The target was a DUF1344 domain-containing protein from Sinorhizobium, and the sequence used may represent a single domain of it.

Target sequence: MSTFVKSTVLAVFIGFGAGAASAATVSGTIEHVYPRHHTIMLNDHLFRMSTRAFDSARMRRGEAVRVTYHWRHGHRWATEIRSV

Its binding site spanned several strands and adjoining loops, and the binder set against it was an antibody Fv.

Starting design: VH: EVQLQESGPSLVKPSQTLSLTCSVTGDSISQRAWSWIRKFPGNKLEYMGYILQSGSTYYHPSLKSRISITRDTSKNQYYLQLNSVTTEDTATYYCASNEGEVWGAGTTVTVSS VL: DIVLTQSPATLSVTPGDSVSLSCRASQSVEIFFHWYQQKSHESPRLLIKYASTRESGIPSRFSGSGSGTDFTLSINSVETEDFGMYFCQQFDSLPWTFGGGTKLEIK

Structure prediction before any mutation:
């Protein structure tokens, strides 16, 4: 029996304007959660999200996840996060 | 391990175009965002711009009229072009990953008559 | 543009001393902030990422603290290999900017 896996699908506002980068996807283990900044660290990089998305995802350190993101104003913005 | 190496001329005359190449090994350039940074005499660092995985770019506003960052994924290289240089563009130029984890060795470019 | 002001400009110390380097931002940059070391004739080396996270391979005598506008790099018991330049960087808002640097030199 595998360990408990929490499946979370993150619904994040996606501001797709002209010239928006195509989405990219990465997998890894959450290394740190920054609640005050609505941000996680995964694969040594930060991923930001909206306040609403951050609160609903209820992520924690050590969770294995798959994150879909795009670059916006110099930051990686998560548009989807799910447990793996 | 990812490694970056800058190449290009060490001397450029005023009004010419500065062209630099960053050669990347150990990773595909299409998998990350990549930056150009320069260090002026006197230890002032300036972030010049980046190219994203998608190929989209960002340029520092003060450089926007004369800078271009491009890439060739088949050669695993990305490039800096800076038009109409002046002596104020004399600096050491670095390529780096966007998050600053990996830097090239730097290449010093002097703009002089 | 966000201005980062590093102080002091120069720190003269003896190996074994503990020191703190300051970087102040003209507006909040939250935790979107790095510290770099640059020794003579070398490229910058990432020391502390996201204000307080030590980069892999960096000795534990280096630590970072702060968020928002006030950031500190601490070096506990300076070693001879630590002398050189230290730069802070913000990446909260474009254009991303660097501080003017602090030179750590032998007394």
């Amino acid at each position: 029996m595998s360990t408990f896996v929490k499946s979370t699908v993150l619904a994040v506002f996606i501001g797709f304007g002209a010239g928006a980068a195509s989405a990219a996807t990465v997998s890894g283990t959450i290394e740190h959660v920054y609640p005050r900044h609505h941000t996680i660290m995964l694969n040594d990089h930060l991923f930001r999200m909206s306040t609403r998305a951050f609160d609903s995802a209820r992520m924690r350190r050590g969770e294995a996840v798959r994150v879909t993101y795009h670059w916006r104003h110099g930051h990686r913005w998560a548009t989807e996060i799910r447990s793996v | 391990e990812v490694q970056l190496q800058e190449s290009g001329p060490s001397l450029v005359k005023p009004s010419q175009t500065l062209s630099l190449t960053c050669s990347v090994t150990g990773d595909s350039i299409s998998q990350r965002a990549w930056s150009w940074i320069r260090k002026f005499p006197g230890n002032k660092l300036e972030y010049m711009g980046y190219i994203l995985q998608s190929g989209s770019t960002y340029y520092h506003p003060s450089l926007k009229s004369r800078i271009s960052i491009t890439r060739d994924t088949s050669k695993n290289q990305y490039y800096l072009q800076l038009n109409s240089v002046t002596t104020e563009d004399t600096a050491t130029y670095y390529c780096a990953s966007n998050e600053g984890e990996v830097w090239g060795a730097g290449t010093t470019v002097t703009v002089s008559s | 543009d966000i201005v980062l002001t590093q102080s002091p400009a120069t720190l003269s110390v003896t190996p074994g001393d503990s020191v703190s380097l300051s970087c102040r931002a003209s507006q909040s940059v939250e935790i979107f902030f790095h510290w770099y070391q640059q020794k003579s004739h070398e490229s910058p080396r990432l020391l502390i990422k996201y204000a307080s996270t030590r980069e892999s391979g960096i000795p534990s005598r280096f630590s970072g603290s702060g968020s928002g506008t006030d950031f500190t790099l601490s070096i506990n018991s300076v070693e001879t290999e630590d002398f050189g330049m230290y730069f802070c960087q913000q990446f909260d808002s474009l254009p991303w900017t660097f501080g003017g640097g602090t030179k750590l030199e032998i007394k």

The target's strands presented Y34, T39, M41, H45, L46, R48, W71, H75 and R76, and its loops added H37, D44, H73, G74 and a stretch from F13 to S22. Binder residues are marked HC (heavy chain) or LC (light chain), and unmarked residues belong to the target. Numbering is sequential along each chain and follows no antibody scheme. All structures and binding outcomes described here were computed, not measured. Each variant was built on and compared with the parent sequence, the best design at that point.

## Variant 1

LC Y50E replaced a CDR-L2 tyrosine that lay against M41, D44, H45 and L46 and hydrogen-bonded to the D44 backbone. The modelled interface deteriorated sharply. No reliable pose emerged, plausibly because glutamate covered the nonpolar M41 and L46 poorly and brought negative charge near D44.

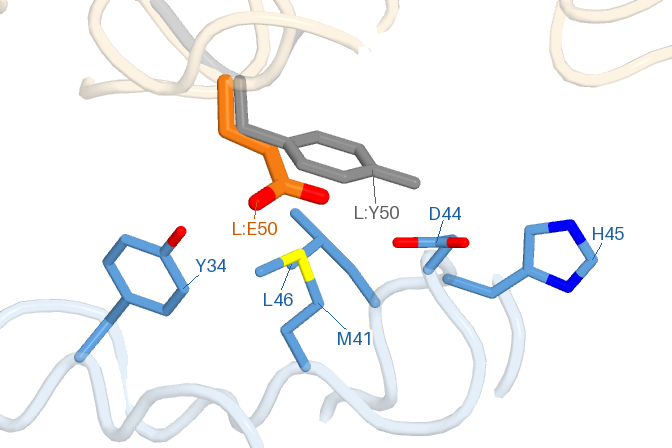
LC Y50E laid onto the parent pose near M41, D44 and L46, with the old side chain gray, the new one orange and target residues blue. Each close-up shows one of several predicted models, with close polar atoms joined by dashes; some don't hold up in repeat predictions, and the text doesn't count them.

## Variant 2

HC S54A removed the hydroxyl from a CDR-H2 serine that only grazed S22. The mutation was predicted to be harmful. The binder could not be placed with confidence, a result that so faint a contact did not explain.

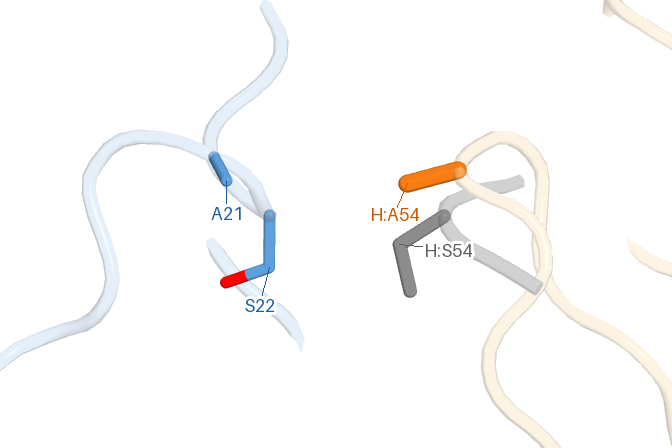
HC S54A beside target A21 and S22.

## Variant 3

LC I31Y + LC Y50W + LC D92S altered all three light-chain CDRs. LC I31 had rested on Y34 and H37, LC Y50 had covered the patch around M41 and L46, and the LC D92 backbone had hydrogen-bonded to H75. The combination was predicted to be very harmful. It gave no dependable pose; the larger rings may have crowded the site, although no mutation was tested alone.

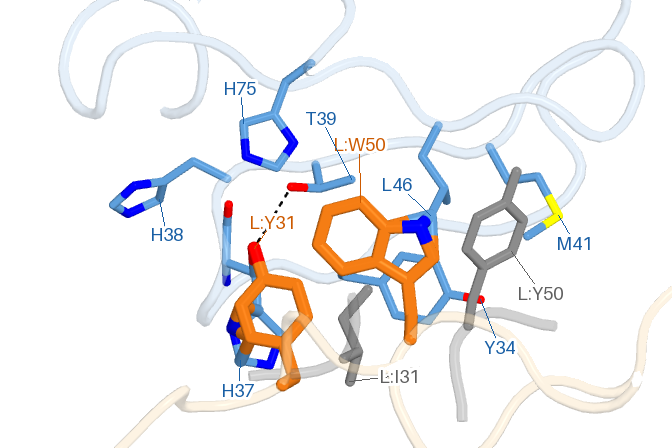
LC Y50W and LC I31Y near target Y34, H37, M41 and L46.

## Variant 4

HC E99Q + LC F32W changed a CDR-H3 glutamate that touched H45 and formed a salt bridge with R76, and a CDR-L1 phenylalanine set against L46, R48 and H75. A large deterioration of the modelled interface followed. The pose was uncertain, and either the lost charge or the bulkier ring could have been responsible.

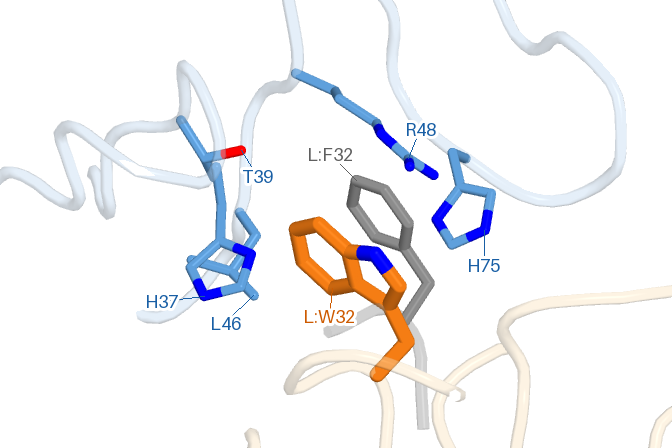
LC F32W among target L46, R48 and H75.

## Variant 5

In LC T53K + LC L94T, the original CDR-L2 threonine had brushed Y34 and M41, while the CDR-L3 leucine had leaned on H73. The modelled interface deteriorated greatly. No trustworthy pose remained, perhaps because lysine suited the nonpolar neighbourhood poorly or the shorter threonine offered H73 less surface.

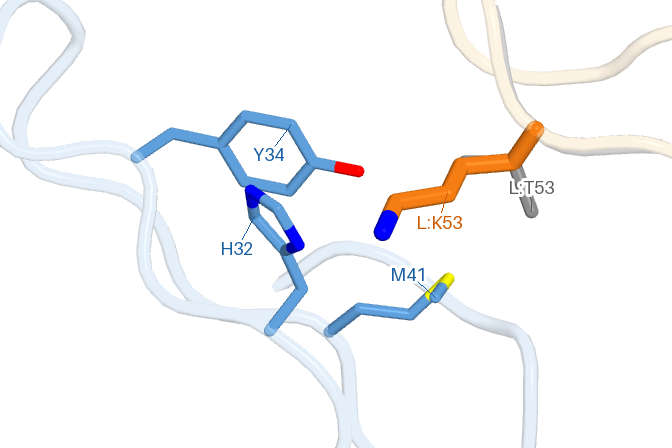
LC T53K laid onto the parent pose near target Y34 and M41.

## Variant 6

HC L52E + HC Q53P + LC D92H combined changes in CDR-H2 and CDR-L3. HC L52 had contacted W71, HC Q53 had hydrogen-bonded to Y69 and W71, and LC D92 had bonded to H75 through its backbone. The modelled interface improved greatly, and this variant became the parent sequence.

The pose shifted. HC E52 retained contact with W71 and hydrogen-bonded to the backbone of H73 and G74, while HC P53 and HC R32 also lay against W71. HC Y50 gained contact with H73 and a bond to the G74 backbone, but LC H92 had no stable partner. The bond from LC Y50 to D44 disappeared, as did the contacts of HC E99 with H45 and LC L94 with H73. Carboxylates readily accept hydrogen bonds from backbone amides, so anchoring of the target loop was a plausible cause, although the three contributions could not be separated.

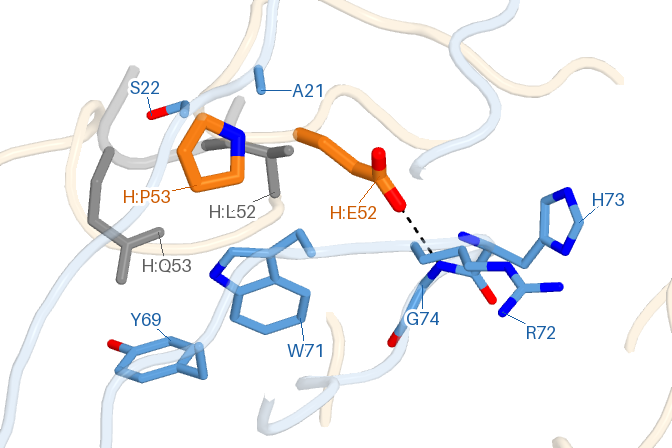
HC L52E and HC Q53P beside target Y69, W71, H73 and G74.

## Variant 7

HC P53L + HC E99T replaced the proline on W71 and the glutamate paired with R76. The pair was predicted to be strongly harmful. HC L53 still met W71, but HC T99 made no lasting contact. HC R32 left W71, and HC Y50 and HC E52 lost interactions with H73, although HC N98 reached W71 and LC L94 regained H73. The missing salt bridge, a more flexible CDR-H2, or both may have been the cause.

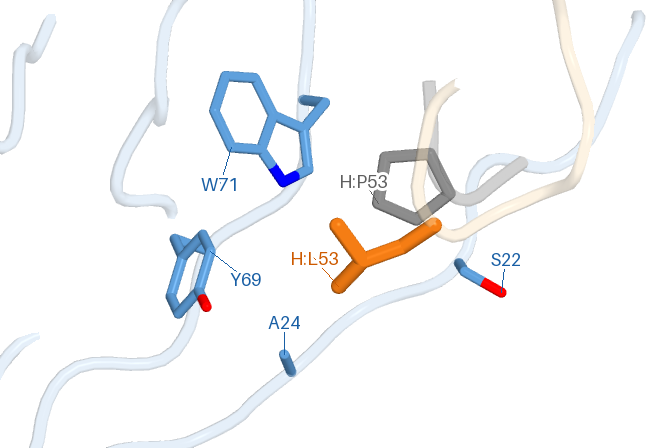
HC P53L near target Y69 and W71.

## Variant 8

LC E30R + LC Y50F reversed a charge next to H37 and removed the hydroxyl from the ring covering M41 and L46. The modelled interface deteriorated. LC F50 kept both contacts, and LC R30 hydrogen-bonded to H37 but sat close to R48. Repulsion between the arginines may have outweighed the new bonds, though the lost hydroxyl could also have mattered.

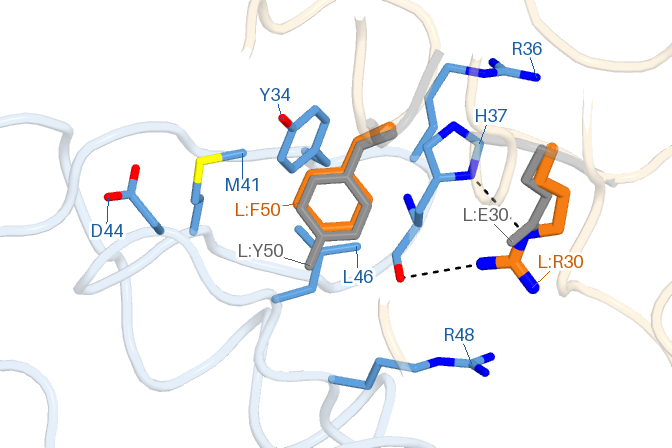
LC Y50F and LC E30R with target H37, M41, L46 and R48.

## Variant 9

HC R32Q + HC S54L exchanged a CDR-H1 arginine that lay on W71, near the like-charged R76, and the serine that skimmed S22. Together they were predicted to be harmful. HC L54 packed against A20, A21 and S22, whereas HC Q32 scarcely reached W71 or R76. Covering W71 was possibly worth more than the relieved repulsion and added packing.

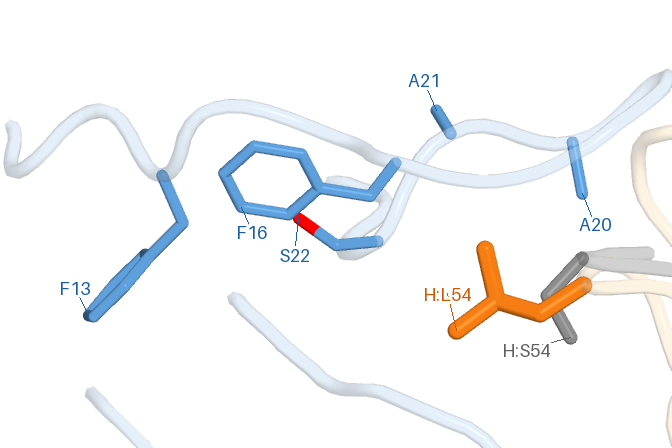
HC S54L beside target A20, A21 and S22.

## Variant 10

In HC T57W + HC E99Y + HC E101Q, the threonine had lacked a stable partner, HC E99 had paired with R76, and HC E101 had hydrogen-bonded to H45. The result was a deterioration of the modelled interface. HC W57 lay along G15, F16 and G17, with a backbone bond to G17, and HC Y99 bonded to the G74 backbone. HC Q101 held no contact, and LC T53 left M41. The gains apparently failed to replace what the glutamates had provided.

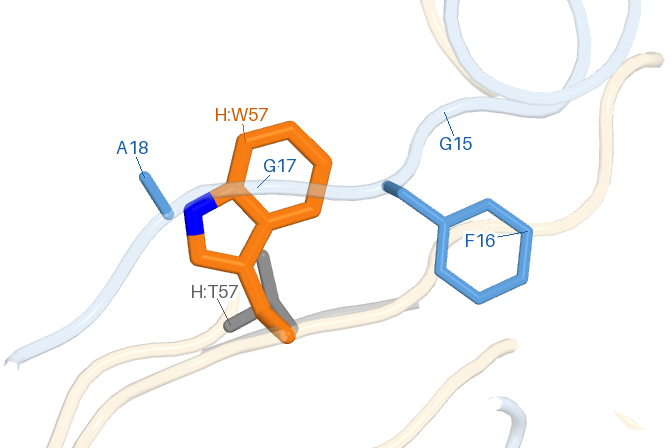
HC T57W near target G15, F16 and G17, with the old binder laid onto the new pose.

## Variant 11

HC S54V + LC I31K + LC F32L changed the serine near S22, the isoleucine on Y34 and H37, and the phenylalanine on L46, R48 and H75. The modelled interface deteriorated severely. HC V54 remained marginal, LC K31 kept only Y34 and LC L32 only L46, while LC K49 gained packing against D44. Reduced coverage by CDR-L1 was the likeliest explanation, since leucine lacks the broad face of a ring.

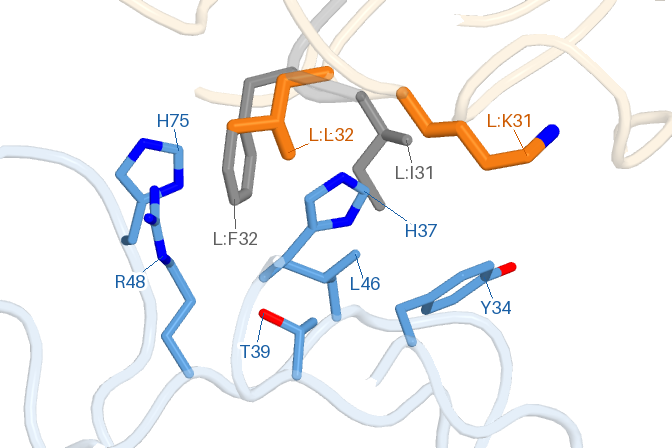
LC F32L and LC I31K with target Y34, H37, L46, R48 and H75.

## Variant 12

LC W96Y replaced a CDR-L3 tryptophan resting on G74. This mutation was predicted to be harmful. The tyrosine traded that packing for a hydrogen bond to the H73 backbone. Glycine leaves its backbone exposed, and the wide indole probably covered that surface better.

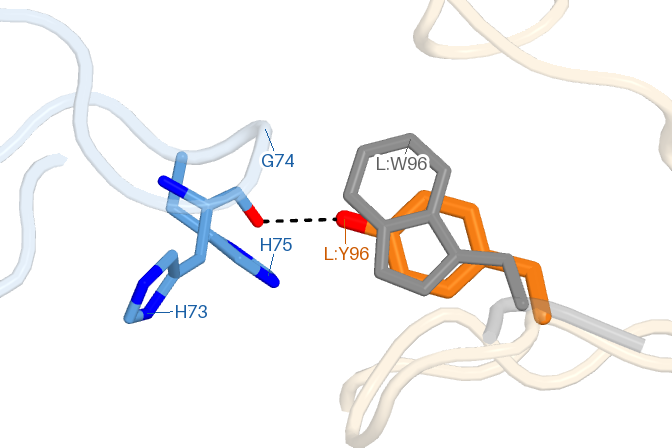
LC W96Y beside target H73, G74 and H75.

## Variant 13

HC Y50R + LC Y50R + LC T53I involved both chains. HC Y50 had contacted H73 and G74 and bonded to the G74 backbone, LC Y50 had covered M41 and L46, and LC T53 had touched M41. The set was predicted to be highly harmful. No reliable pose was found, suggesting that flexible, charged arginines substituted poorly for the rings, though no single mutation could be blamed.

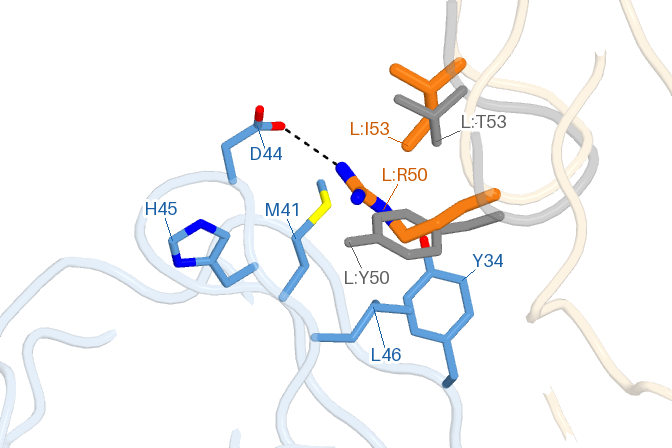
LC Y50R and LC T53I near target M41, D44 and L46.

## Variant 14

LC I31P placed proline where isoleucine had met Y34 and H37. The modelled interface improved, and the mutation entered the parent sequence. LC P31 lay against Y34 and L46, LC S28 hydrogen-bonded to H37, LC F32 reached T39, and LC Y50 recovered its bond to the D44 backbone. In exchange, HC E101 lost its bond to H45, LC E30 its packing on H37, and LC T53 its packing on M41. Proline restricts the backbone and may have held CDR-L1 in a better-fitting shape.

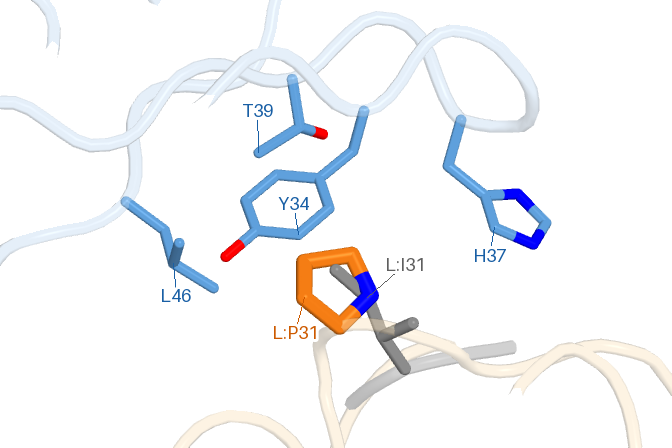
LC I31P among target Y34, H37, T39 and L46.

## Variant 15

LC F32Y + LC F91W enlarged two rings. LC F32 had touched T39, L46, R48 and H75, while LC F91 in CDR-L3 had contacted L46 and H75 and bonded to H75 through its backbone. The pair was predicted to be helpful and was carried forward. Both residues preserved those contacts, LC Y32 added a hydrogen bond to T39, and LC P31 also reached T39, although LC W96 lost contact with H75. The rings probably filled the site more closely, but neither was assessed alone.

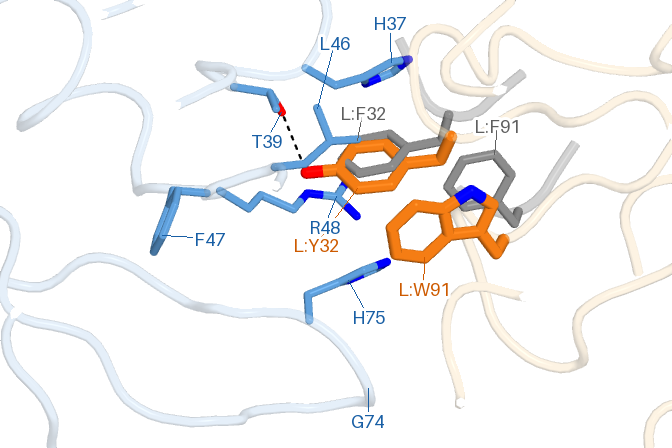
LC F32Y and LC F91W with target T39, L46, R48 and H75.

## Variant 16

HC R32E + LC W96Y changed the arginine lying on W71 near R76 and the tryptophan on G74. Relative to the parent sequence, the modelled interface deteriorated. HC E32 formed a salt bridge with R76 but left W71, LC Y96 bonded to the H73 backbone, and HC E52 gained contact with R72. Because LC W96Y alone had been predicted to be harmful, it may have accounted for the decline, leaving the effect of the charge reversal unresolved.

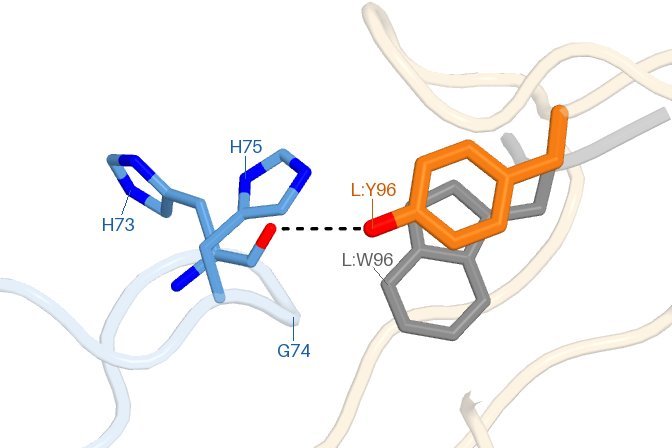
LC W96Y near target H73, G74 and H75.

## The resulting design and the target's preferences

Variant 15 was the best design, with a confidently modelled interface greatly improved over the start. It carried HC L52E + HC Q53P + LC I31P + LC F32Y + LC F91W + LC D92H.

Final design: VH: EVQLQESGPSLVKPSQTLSLTCSVTGDSISQRAWSWIRKFPGNKLEYMGYIEPSGSTYYHPSLKSRISITRDTSKNQYYLQLNSVTTEDTATYYCASNEGEVWGAGTTVTVSS VL: DIVLTQSPATLSVTPGDSVSLSCRASQSVEPYFHWYQQKSHESPRLLIKYASTRESGIPSRFSGSGSGTDFTLSINSVETEDFGMYFCQQWHSLPWTFGGGTKLEIK

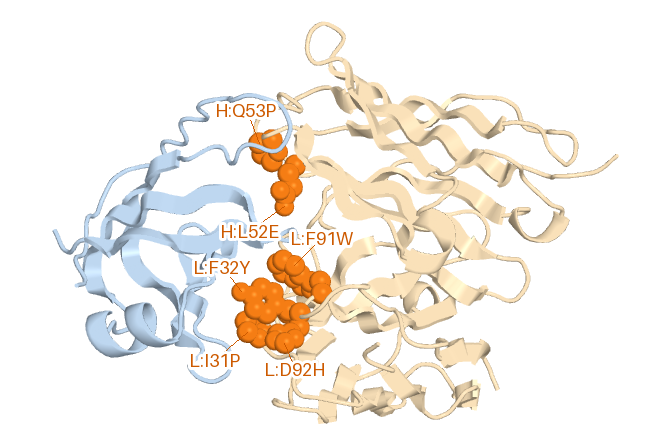
The final complex, with the target pale blue, the binder pale orange and side chains that differ from the start as orange spheres.

The predictions favored aromatic coverage around target L46: tyrosine at LC 50 toward M41, tyrosine at LC 32 toward T39 and tryptophan at LC 91 toward H75, with a compact proline at LC 31. Around W71 to G74, they favored a hydrogen-bond-accepting glutamate at HC 52, proline at HC 53, tyrosine at HC 50 and tryptophan at LC 96, with HC R32 lying on W71. Salt bridges joined HC E99 to R76 and LC K49 to D44, and in the final model LC H92 hydrogen-bonded to H37 and R48. Among the retained mutations, only LC I31P was isolated, so the others were supported as groups.

The predictions disfavored charged replacements for LC Y50, a smaller ring at LC 96 and, for unclear reasons, replacement of HC S54. Combinations that removed HC E99, put leucine or tryptophan at LC 32, or brought arginine near R48 also fared poorly. Overall, they favored refining the packing around L46, W71 and G74 while keeping the salt bridge to R76, over trading these interactions for new contacts at the edge of the site.